# Designing an antibody Fv against an MmcQ/YjbR family DNA-binding protein

The target, an MmcQ/YjbR family DNA-binding protein from Gammaproteobacteria: MNRKELINYIKENYNAEPECLWIKYPNYIVFRHNSNSKWFAAIMDVLESKLSDNGSRNMVDVINLKVMPNLTGSLRLKKGVYPAYHMNKEHWISISLSSEFDDNELKSLISESYNLTQ

The starting Fv, with its heavy (HC) and light (LC) chains each numbered sequentially: VH: QVQLQQSGPRLVRPSQTLSLTCAISGDSISSSLYPWSWIRQSPSRGLEWLGRTDVSYKDDNDYAVSVKSRITVNPDTSRNQFTLQLNSVTPEDTALYYCARGSSESDDIVTPLKYWGQGTLVTVSS VL: QSALTQPASVSGSPGQSITISCTGTSSEVLLDDYLSWYQQHPDKAPKVLLYEGSKRPSGVSSRFSGSKSGNTASLTISGLQAEDQADYHCSSLAHVPELVFGGGTKLTVL

A model of the two together, with the target as the first chain:
């Protein structure tokens, strides 16, 4: 699932509009609950070389999602899953949208992040 | 319990490099889930976040725009410490410098700075 | 000038309530629900008072509360006590990953 597809998925399934909160970072998008304004997802771009030693100098998209803190270590063992970029790494993970990460598993993690932030 | 102990010179001449060290106990920088920050405080500018290093990512440092061209923050995993280097200092860099780490109490995106070093007053003067 | 504006000083009498404001002054400052407040006594490092706008860390008195309305966050101290005399700082995001602080407010207890 690419960036555009993911933005549309979250808009349609969570009734959440993407917000660009930083003028100088137009690719940084957050989604928050309407009820309490907490962030449940954030989409950012990052140099691939920051994610892995073999990464290119190309920018790749990641989605940041909240997870149970006891699961962050095991989730980071999955291909395309990293410590949260710019965010609390004890409670959040980053998932590369250029990875082969399963779309249904991604959707399940988005649902979990939404439930953990209510 | 996390403790941060600062060291470094208290007097620096204009145009030279300001260098400070923050030694960490009760946590390990090499396996840390938290970024490690430098902050300074002066009467004219108040508290000013300068930058951070994040060992979870290769070469992942973030710096305040006001100092970005002059600052380097480096982890030293072998000594469990991190350093601040601020190049080409002027008297306007005179301040009380702190190192700090974020809190595990916040489960959200931005963690407040819970652990602070004791502070180092650095004077930039001829 | 900081992108977060605080009054330079406020004062109150013991037992009263006071409010310290923190206002975002430009589009480069995000006055988000992730705003933090710090208390700083003389010659001490800042101490986290509130995070996520209104949450208190363990050990912080319920006399400290936070709120937000529009582009202004507020710290309220009820039942003012002599030991509340300190500097108070707000902080929030300005640019990812940049953190900004307000200019600080000196609270005097009369």
């Amino acid at each position: 699932m690419n960036r555009k597809e993911l933005i549309n998925y979250i808009k349609e399934n969570y009734n959440a509009e993407p917000e660009c909160l930083w003028i100088k970072y137009p690719n940084y998008i957050v989604f928050r609950h309407n009820s309490n304004s907490k962030w449940f997802a954030a989409i950012m771009d990052v140099l691939e070389s920051k994610l892995s030693d073999n990464g290119s100098r190309n920018m790749v998209d990641v989605i940041n999602l909240k997870v149970m803190p006891n699961l962050t270590g095991s989730l980071r063992l999955k291909k395309g899953v990293y410590p949260a970029y710019h965010m609390n790494k004890e409670h959040w993970i980053s998932i590369s949208l250029s990875s082969e990460f399963d779309d249904n598993e991604l959707k399940s993690l988005i649902s979990e992040s939404y439930n953990l932030t209510q | 319990q996390v403790q941060l102990q600062q060291s470094g010179p208290r007097l620096v001449r204009p145009s030279q490099t300001l260098s400070l060290t923050c030694a960490i106990s009760g946590d390990s920088i090499s396996s840390s889930l938290y970024p490690w920050s430098w902050i300074r405080q002066s009467p004219s500018r108040g508290l000013e976040w300068l930058g951070r290093t994040d060992v979870s990512y290769k070469d992942d440092n973030d710096y305040a725009v006001s100092v970005k061209s002059r600052i380097t923050v480096n982890p030293d995993t072998s000594r469990n410490q991190f350093t601040l280097q601020l190049n080409s200092v002027t008297p306007e860099d005179t301040a009380l410098y702190y190192c700090a780490r974020g809190s595990s109490e916040s489960d959200d995106i931005v963690t407040p700075l819970k652990y602070w070093g004791q502070g180092t007053l650095v004077t930039v003067s001829s | 000038q900081s992108a977060l504006t605080q009054p330079a000083s406020v004062s109150g009498s013991p037992g009263q309530s006071i409010t310290i404001s923190c206002t975002g002054t430009s589009s480069e400052v995000l006055l988000d629900d992730y705003l933090s407040w710090y208390q700083q006594h003389p010659d001490k490092a800042p101490k986290v008072l509130l995070y996520e706008g209104s949450k208190r860390p363990s050990g912080v008195s319920s006399r400290f509360s936070g709120s937000k309305s529009g582009n202004t966050a507020s710290l309220t101290i009820s039942g003012l006590q002599a030991e509340d005399q300190a500097d108070y700082h707000c902080s929030s995001l300005a640019h990812v990953p940049e953190l900004v602080f307000g200019g600080g407010t000196k609270l005097t207890v009369l």

All structures and binding outcomes here are computed by a predictive model rather than measured.

## Trial 1

Is binding preserved, improved, or reduced following HC D54N/S56M?

Prediction: Reduced, so the starting design remains the incumbent, the best so far. In CDR-H2, HC D54 forms a salt bridge with target K89, which neutral asparagine only grazes. Methionine lies against target P83 and K89 as serine does, but HC Y57 loses its hydrogen bond to the target Y85 backbone. The missing charge is a plausible cause, though neither substitution is tested alone.

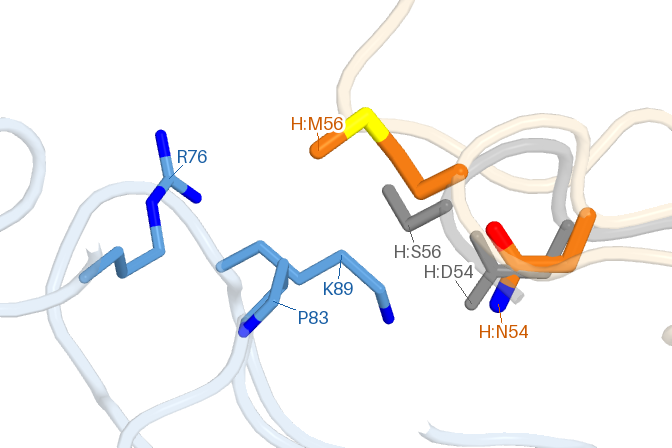
HC D54N/S56M near target R76, P83 and K89, with old side chains gray, new ones orange and target residues blue. These views use one predicted model apiece and draw its polar contacts as dashes; the text follows the consensus of the predictions, so the two can differ.

## Trial 2

True or false: the HC D107S/D108N variant binds less tightly than the incumbent.

Prediction: True, it binds less tightly. In CDR-H3, HC D107 pairs with target K66 and rests against target H91. Serine gives up both, touching target N88 and W92. HC position 108 makes only glancing contact before and after, so the lost salt bridge is the likelier explanation.

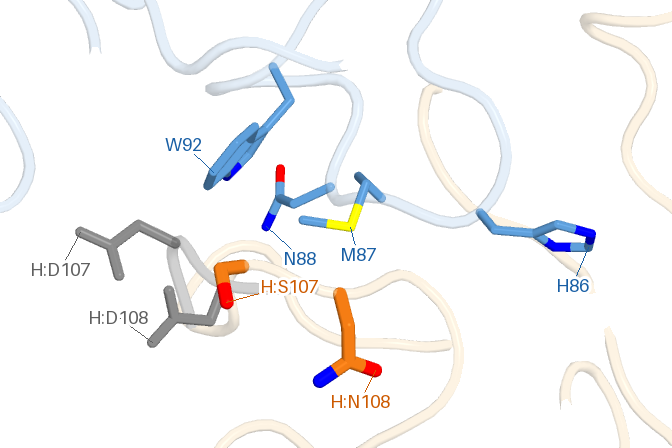
HC D107S/D108N near target H86, M87, N88 and W92, with the old binder laid onto the new pose.

## Trial 3

Say we engineer HC L33K/D60N into the binder. Gain, loss, or no real change in binding?

Prediction: A large loss. In the incumbent, HC L33 of CDR-H1 lies against target K89 and E90, and HC D60 of CDR-H2 pairs with target K50. Both substitutions make the binder more positive near a target lysine, which may be unfavorable. The variant cannot be placed reliably, so its contacts are unknown.

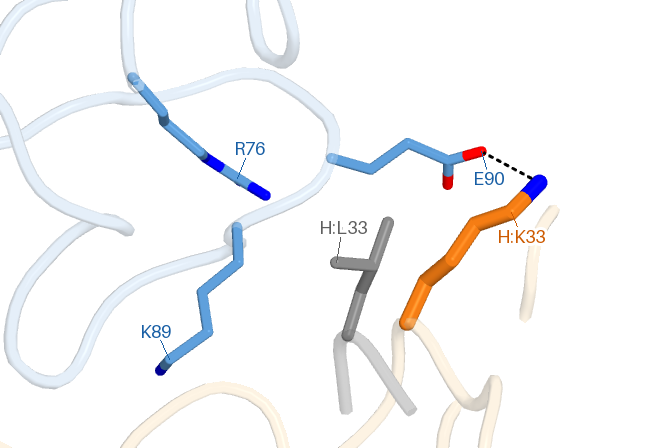
HC L33K with target R76, K89 and E90.

## Trial 4

Does LC L30I/Y34R impair binding to the target?

Prediction: No; binding is left about intact, and the incumbent stays. In CDR-L1, isoleucine gives up the leucine's contacts with target L21 and W22. Arginine lies against target W39 as tyrosine does, but brings a positive charge near target R32. The contacts do not explain why these apparent drawbacks cost so little.

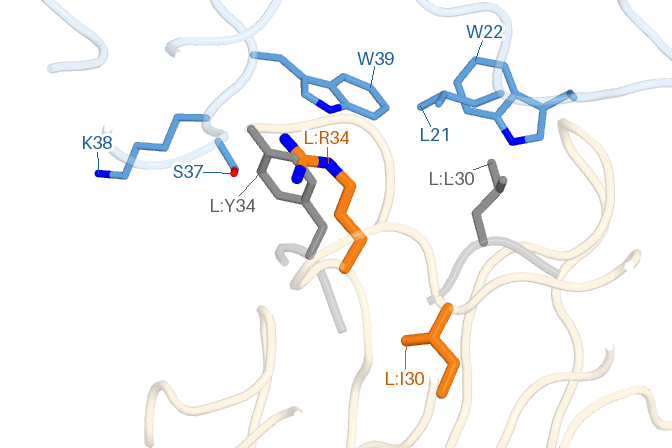
LC L30I/Y34R near target L21, W22 and W39.

## Trial 5

Rate HC D108N with LC D33E: helps, hurts, or neutral?

Prediction: Neutral, and neither is kept. LC D33 only brushes target S37, whereas the longer glutamate reaches a salt bridge with target R32 and a hydrogen bond with target W39. Meanwhile, HC I109 loses contact with that tryptophan, perhaps offsetting the gain. HC N108 stays peripheral, and its tolerance here points tentatively to HC D107S as the problem in trial 2.

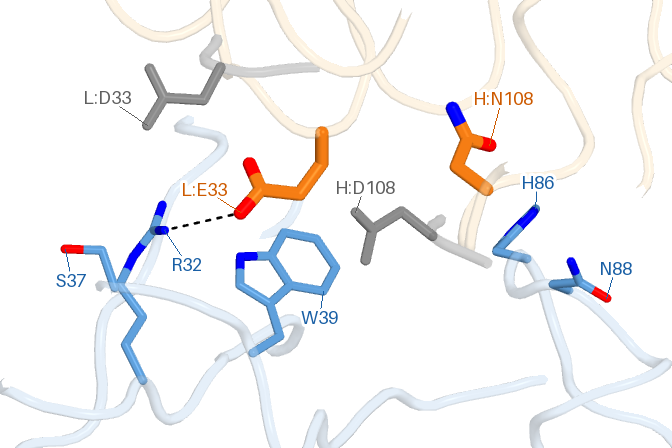
LC D33E and HC D108N near target R32, W39, H86 and N88, with the old binder laid onto the new pose.

## Trial 6

Is binding preserved, improved, or reduced following HC Y57F and LC D32G/K55F?

Prediction: Preserved, with no change of incumbent. Phenylalanine fills the same site as HC Y57, among target K50, L51, P83, A84, Y85 and K89, but lacks its hydrogen bonds to the target backbone. The ring may therefore matter more than the hydroxyl, although removing the charge of LC K55 beside target K38 could mask a cost. LC position 32 has no lasting contact either way.

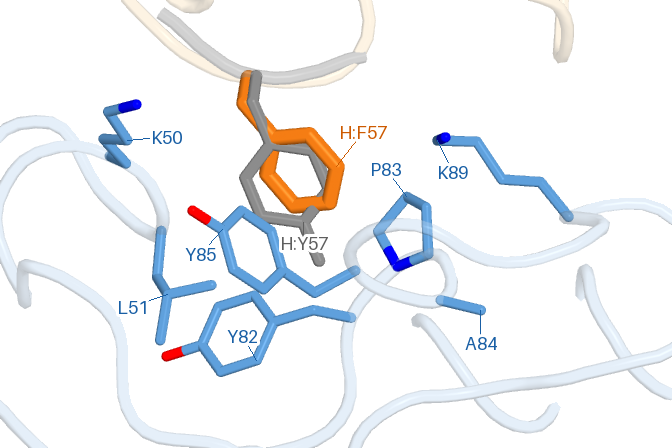
HC Y57F among target K50, L51, P83, A84, Y85 and K89.

## Trial 7

True or false: the variant with HC D59K/V110D and LC D33E binds less tightly than the incumbent.

Prediction: False; it binds more tightly and becomes the incumbent. LC E33 again engages target R32 and W39. HC D110 meets target M87, where valine has no steady partner, and HC K59 loses the aspartate's faint contact with target K50. The pose shifts, and HC D60 adds hydrogen bonds to target S49 and K50. Since LC D33E brings no net gain in trial 5, the HC substitutions probably contribute.

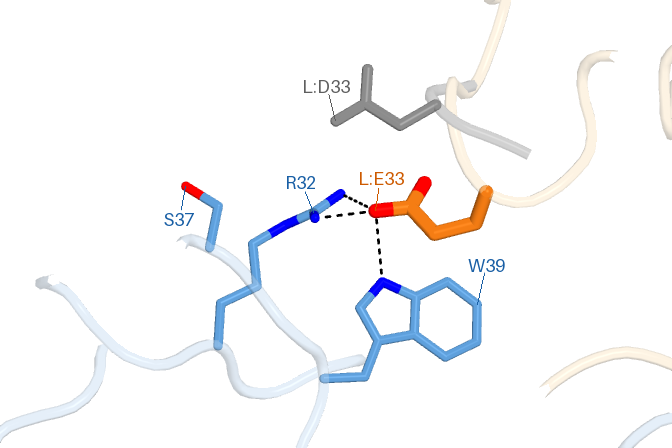
LC D33E near target R32, S37 and W39, with the old binder laid onto the new pose.

## Trial 8

Say we introduce HC D54T/N61H. Gain, loss, or no real change in binding?

Prediction: A large loss. Threonine cannot reproduce the salt bridge from HC D54 to target K89, and histidine replaces HC N61, whose backbone hydrogen-bonds to target K50. No dependable pose emerges. As in trial 1, removing this aspartate accompanies a setback, suggesting that its charge matters.

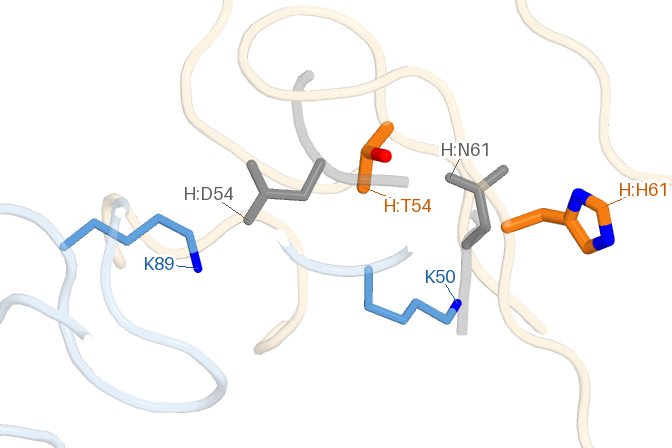
HC D54T/N61H with target K50 and K89.

## Trial 9

Does HC L33D/D108H with LC E33D impair binding?

Prediction: Yes, binding is impaired. In this incumbent, HC D108 has a salt bridge with target K66 and hydrogen bonds with target N88 and W92. Histidine trades these for contact with target W39 and M87. HC D33 gains a salt bridge with target R76 but loses the leucine's contact with target E90, while LC D33 keeps the glutamate's partners. The cost therefore seems to lie in the HC substitutions.

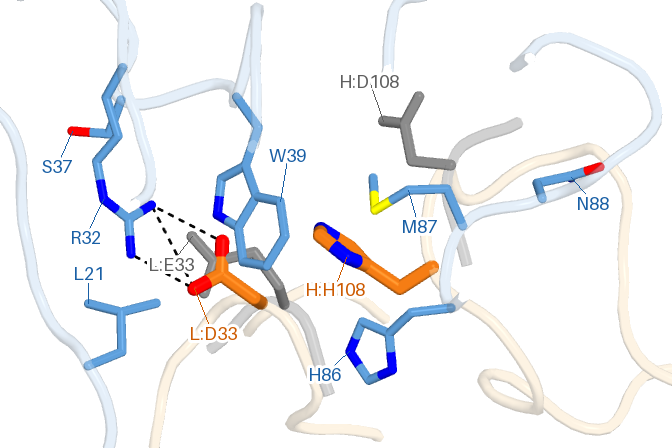
HC D108H and LC E33D near target R32, W39, M87 and N88.

## Trial 10

Rate HC S56K/D108L with LC E33I: helps, hurts, or neutral?

Prediction: Hurts badly. HC L108 lies against target W39, M87 and W92, and LC I33 still touches target W39, but the replaced acids' salt bridges to target K66 and R32 are gone. HC K56 also loses the serine's contact with target P83. Removing acids while adding a lysine probably suits this basic surface poorly.

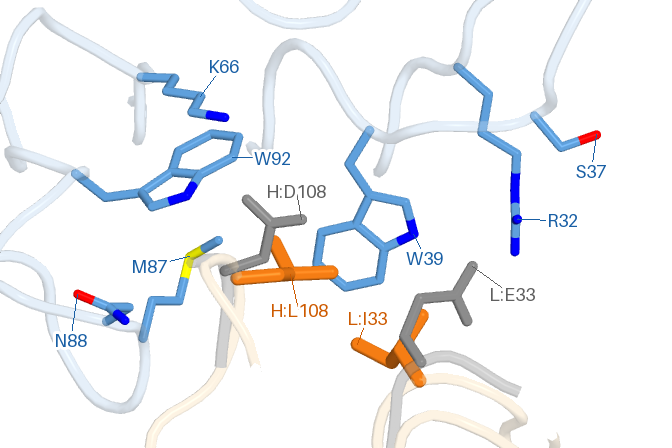
HC D108L and LC E33I near target R32, W39, K66, M87 and W92.

## Trial 11

Is binding preserved, improved, or reduced following HC G102D and LC E33D/H95S?

Prediction: Greatly reduced. There is no trustworthy pose to inspect. LC E33D keeps its contacts with target R32 and W39 in trial 9, so suspicion falls on the others. Serine removes the LC H95 ring that rests on target Y25. HC G102 has no steady target contact, but adding a side chain there might distort CDR-H3.

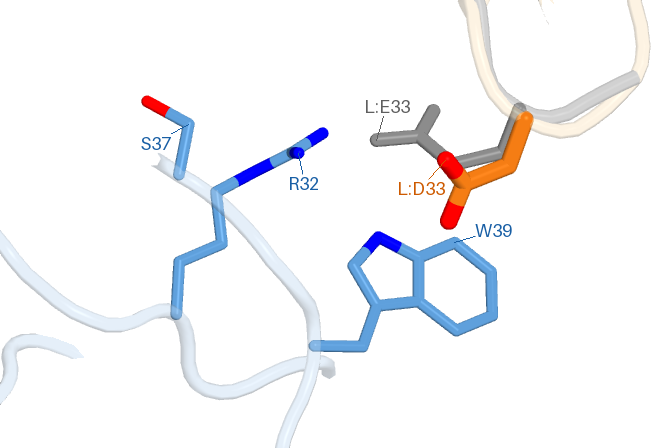
LC E33D near target R32, S37 and W39, with the variant laid onto the earlier design's pose.

## Trial 12

True or false: the HC S56G/N61F variant binds less tightly than the incumbent.

Prediction: True, it binds far less tightly. Glycine loses the serine's contact with target P83, and the backbone hydrogen bonds from HC positions 60 and 61 to target K50 disappear. A flexible glycine and a bulky phenylalanine may together unsettle CDR-H2.

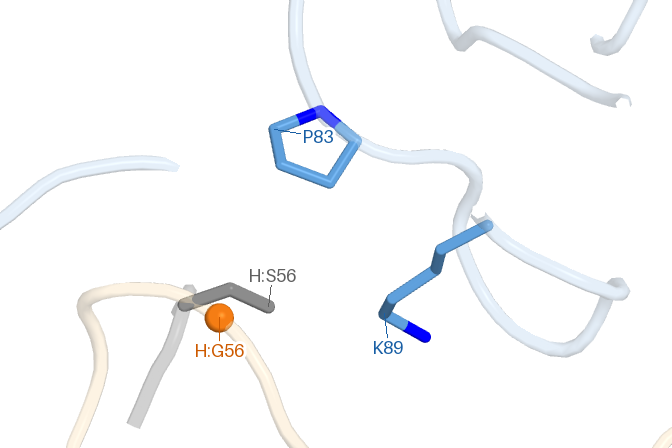
HC S56G near target P83 and K89.

## Trial 13

Say we build in HC D108Y and LC V96P. Gain, loss, or no real change in binding?

Prediction: Gain, and both join the incumbent. Tyrosine exchanges the aspartate's polar bonds, including the salt bridge to target K66, for packing against target W39 and M87. In CDR-L3, proline keeps the valine's contacts with target W22 and Y28, leaves target Y85 and H86, and engages target Y25. LC E28 also gains contacts with target W22 and I23.

Both rings plausibly suit these aromatic surroundings. However, HC H108 makes a similar exchange in trial 9, where the variant loses, so that packing alone cannot explain the gain.

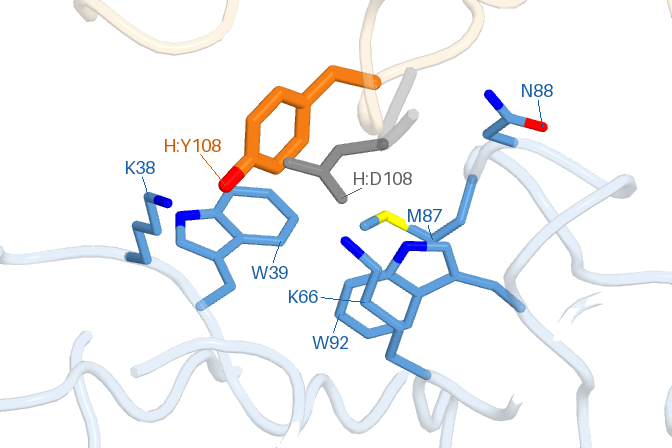
HC D108Y near target W39, K66, M87 and W92.

## Trial 14

Does HC S103R/D110L with LC Y34P impair binding?

Prediction: Yes, severely. LC Y34 lies against target W22 and W39, and proline holds neither. Contacts along CDR-L1 rearrange, suggesting that proline reshapes the loop. The HC positions make little contact before or after, though their more positive charge may add to the cost.

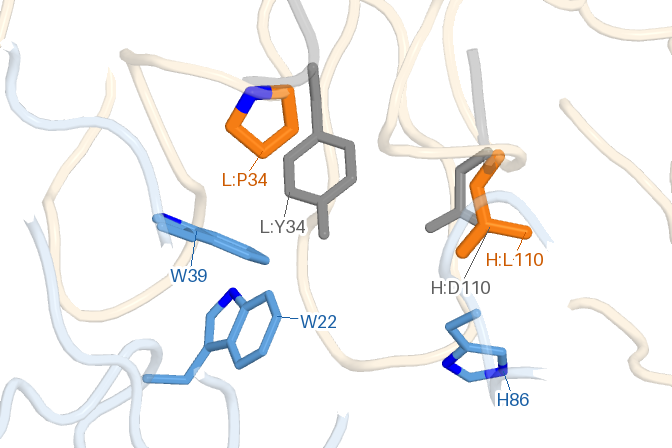
LC Y34P and HC D110L near target W22, W39 and H86.

## Trial 15

Rate LC L31N/P97F: helps, hurts, or neutral?

Prediction: Helps, and both are carried forward. LC P97 only grazes target Y25, whereas phenylalanine settles against target Y25, Y28 and H86. Asparagine surrenders the packing of LC L31 against target L21 and W22. The new aromatic contacts probably outweigh that loss, though the substitutions are not tested separately.

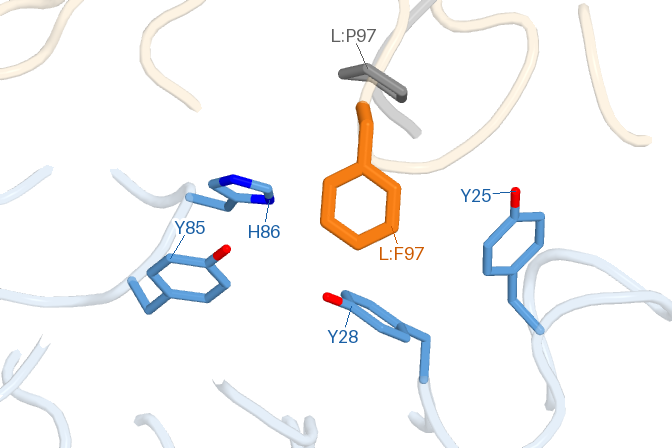
LC P97F among target Y25, Y28, Y85 and H86.

## Trial 16

Is binding preserved, improved, or reduced following HC D110L and LC E28I?

Prediction: Reduced. HC D110 now forms a salt bridge with target K89, while LC E28 touches target W22 and hydrogen-bonds to the target I23 backbone. Neither hydrophobic replacement keeps a steady contact, so these positions appear to rely on polar groups.

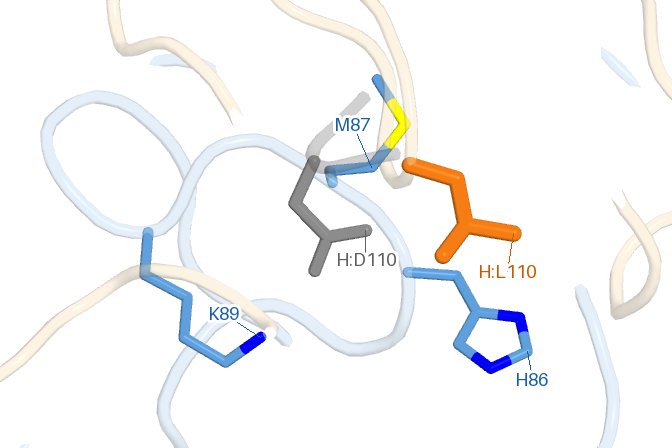
HC D110L near target H86, M87 and K89.

## Trial 17

True or false: the variant with HC S56A and LC H95N binds less tightly than the incumbent.

Prediction: False; binding is roughly equal, and the incumbent stays. Alanine keeps the serine's contacts with target P83 and K89, and asparagine keeps the histidine's contact with target Y25. HC R52 loses a hydrogen bond to target H86 at no evident cost. Neither the serine hydroxyl nor the histidine ring seems essential.

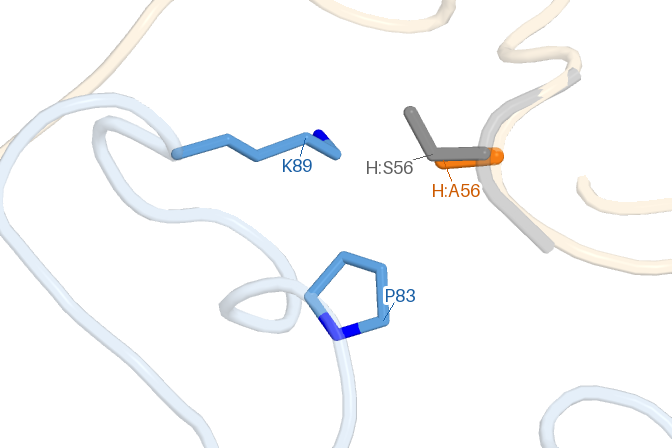
HC S56A near target P83 and K89.

## What this target wants from a binder

The best design comes from trial 15 and carries HC D59K/D108Y/V110D and LC L31N/D33E/V96P/P97F. It is predicted to bind far better than the start, with a confidently modelled interface.

Its sequence: VH: QVQLQQSGPRLVRPSQTLSLTCAISGDSISSSLYPWSWIRQSPSRGLEWLGRTDVSYKKDNDYAVSVKSRITVNPDTSRNQFTLQLNSVTPEDTALYYCARGSSESDYIDTPLKYWGQGTLVTVSS VL: QSALTQPASVSGSPGQSITISCTGTSSEVLNDEYLSWYQQHPDKAPKVLLYEGSKRPSGVSSRFSGSKSGNTASLTISGLQAEDQADYHCSSLAHPFELVFGGGTKLTVL

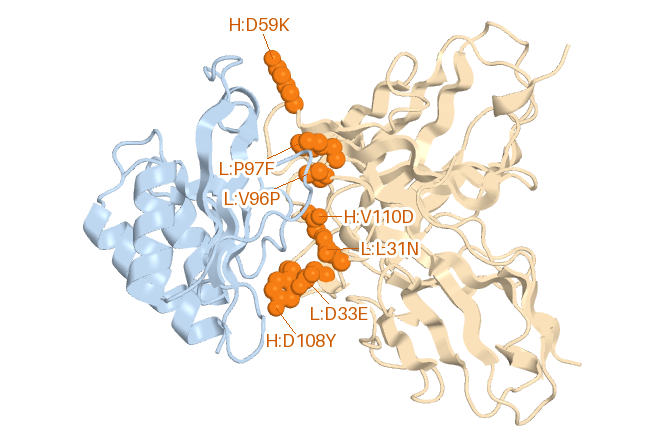
The whole final complex, with the target pale blue, the binder pale orange and side chains that differ from the start as orange spheres.

The predictions favor acids facing the target's basic residues: HC D54 and HC D110 at target K89, HC D60 at target K50, HC D107 at target K66, and LC E33 at target R32. They also favor keeping LC E28, which bonds to the target I23 backbone.

Rings are favored on the hydrophobic and aromatic patches. HC Y57 covers target P83 to Y85, where phenylalanine also appears acceptable, and HC Y108 meets target W39 and W92. LC Y34 spans target W22 and W39, though arginine is tolerated there in the starting design. LC P96 and LC F97 share target Y25 and Y28. HC position 56 does best with a small side chain, serine or alanine.

Because substitutions always come in groups, these preferences are inferences. The predictions generally disfavor removing paired acids, with HC D108Y as the exception, and adding positive charge near target lysines. They also argue against changes that may reshape the loops, such as replacing HC N61 or HC G102, or placing proline at LC position 34.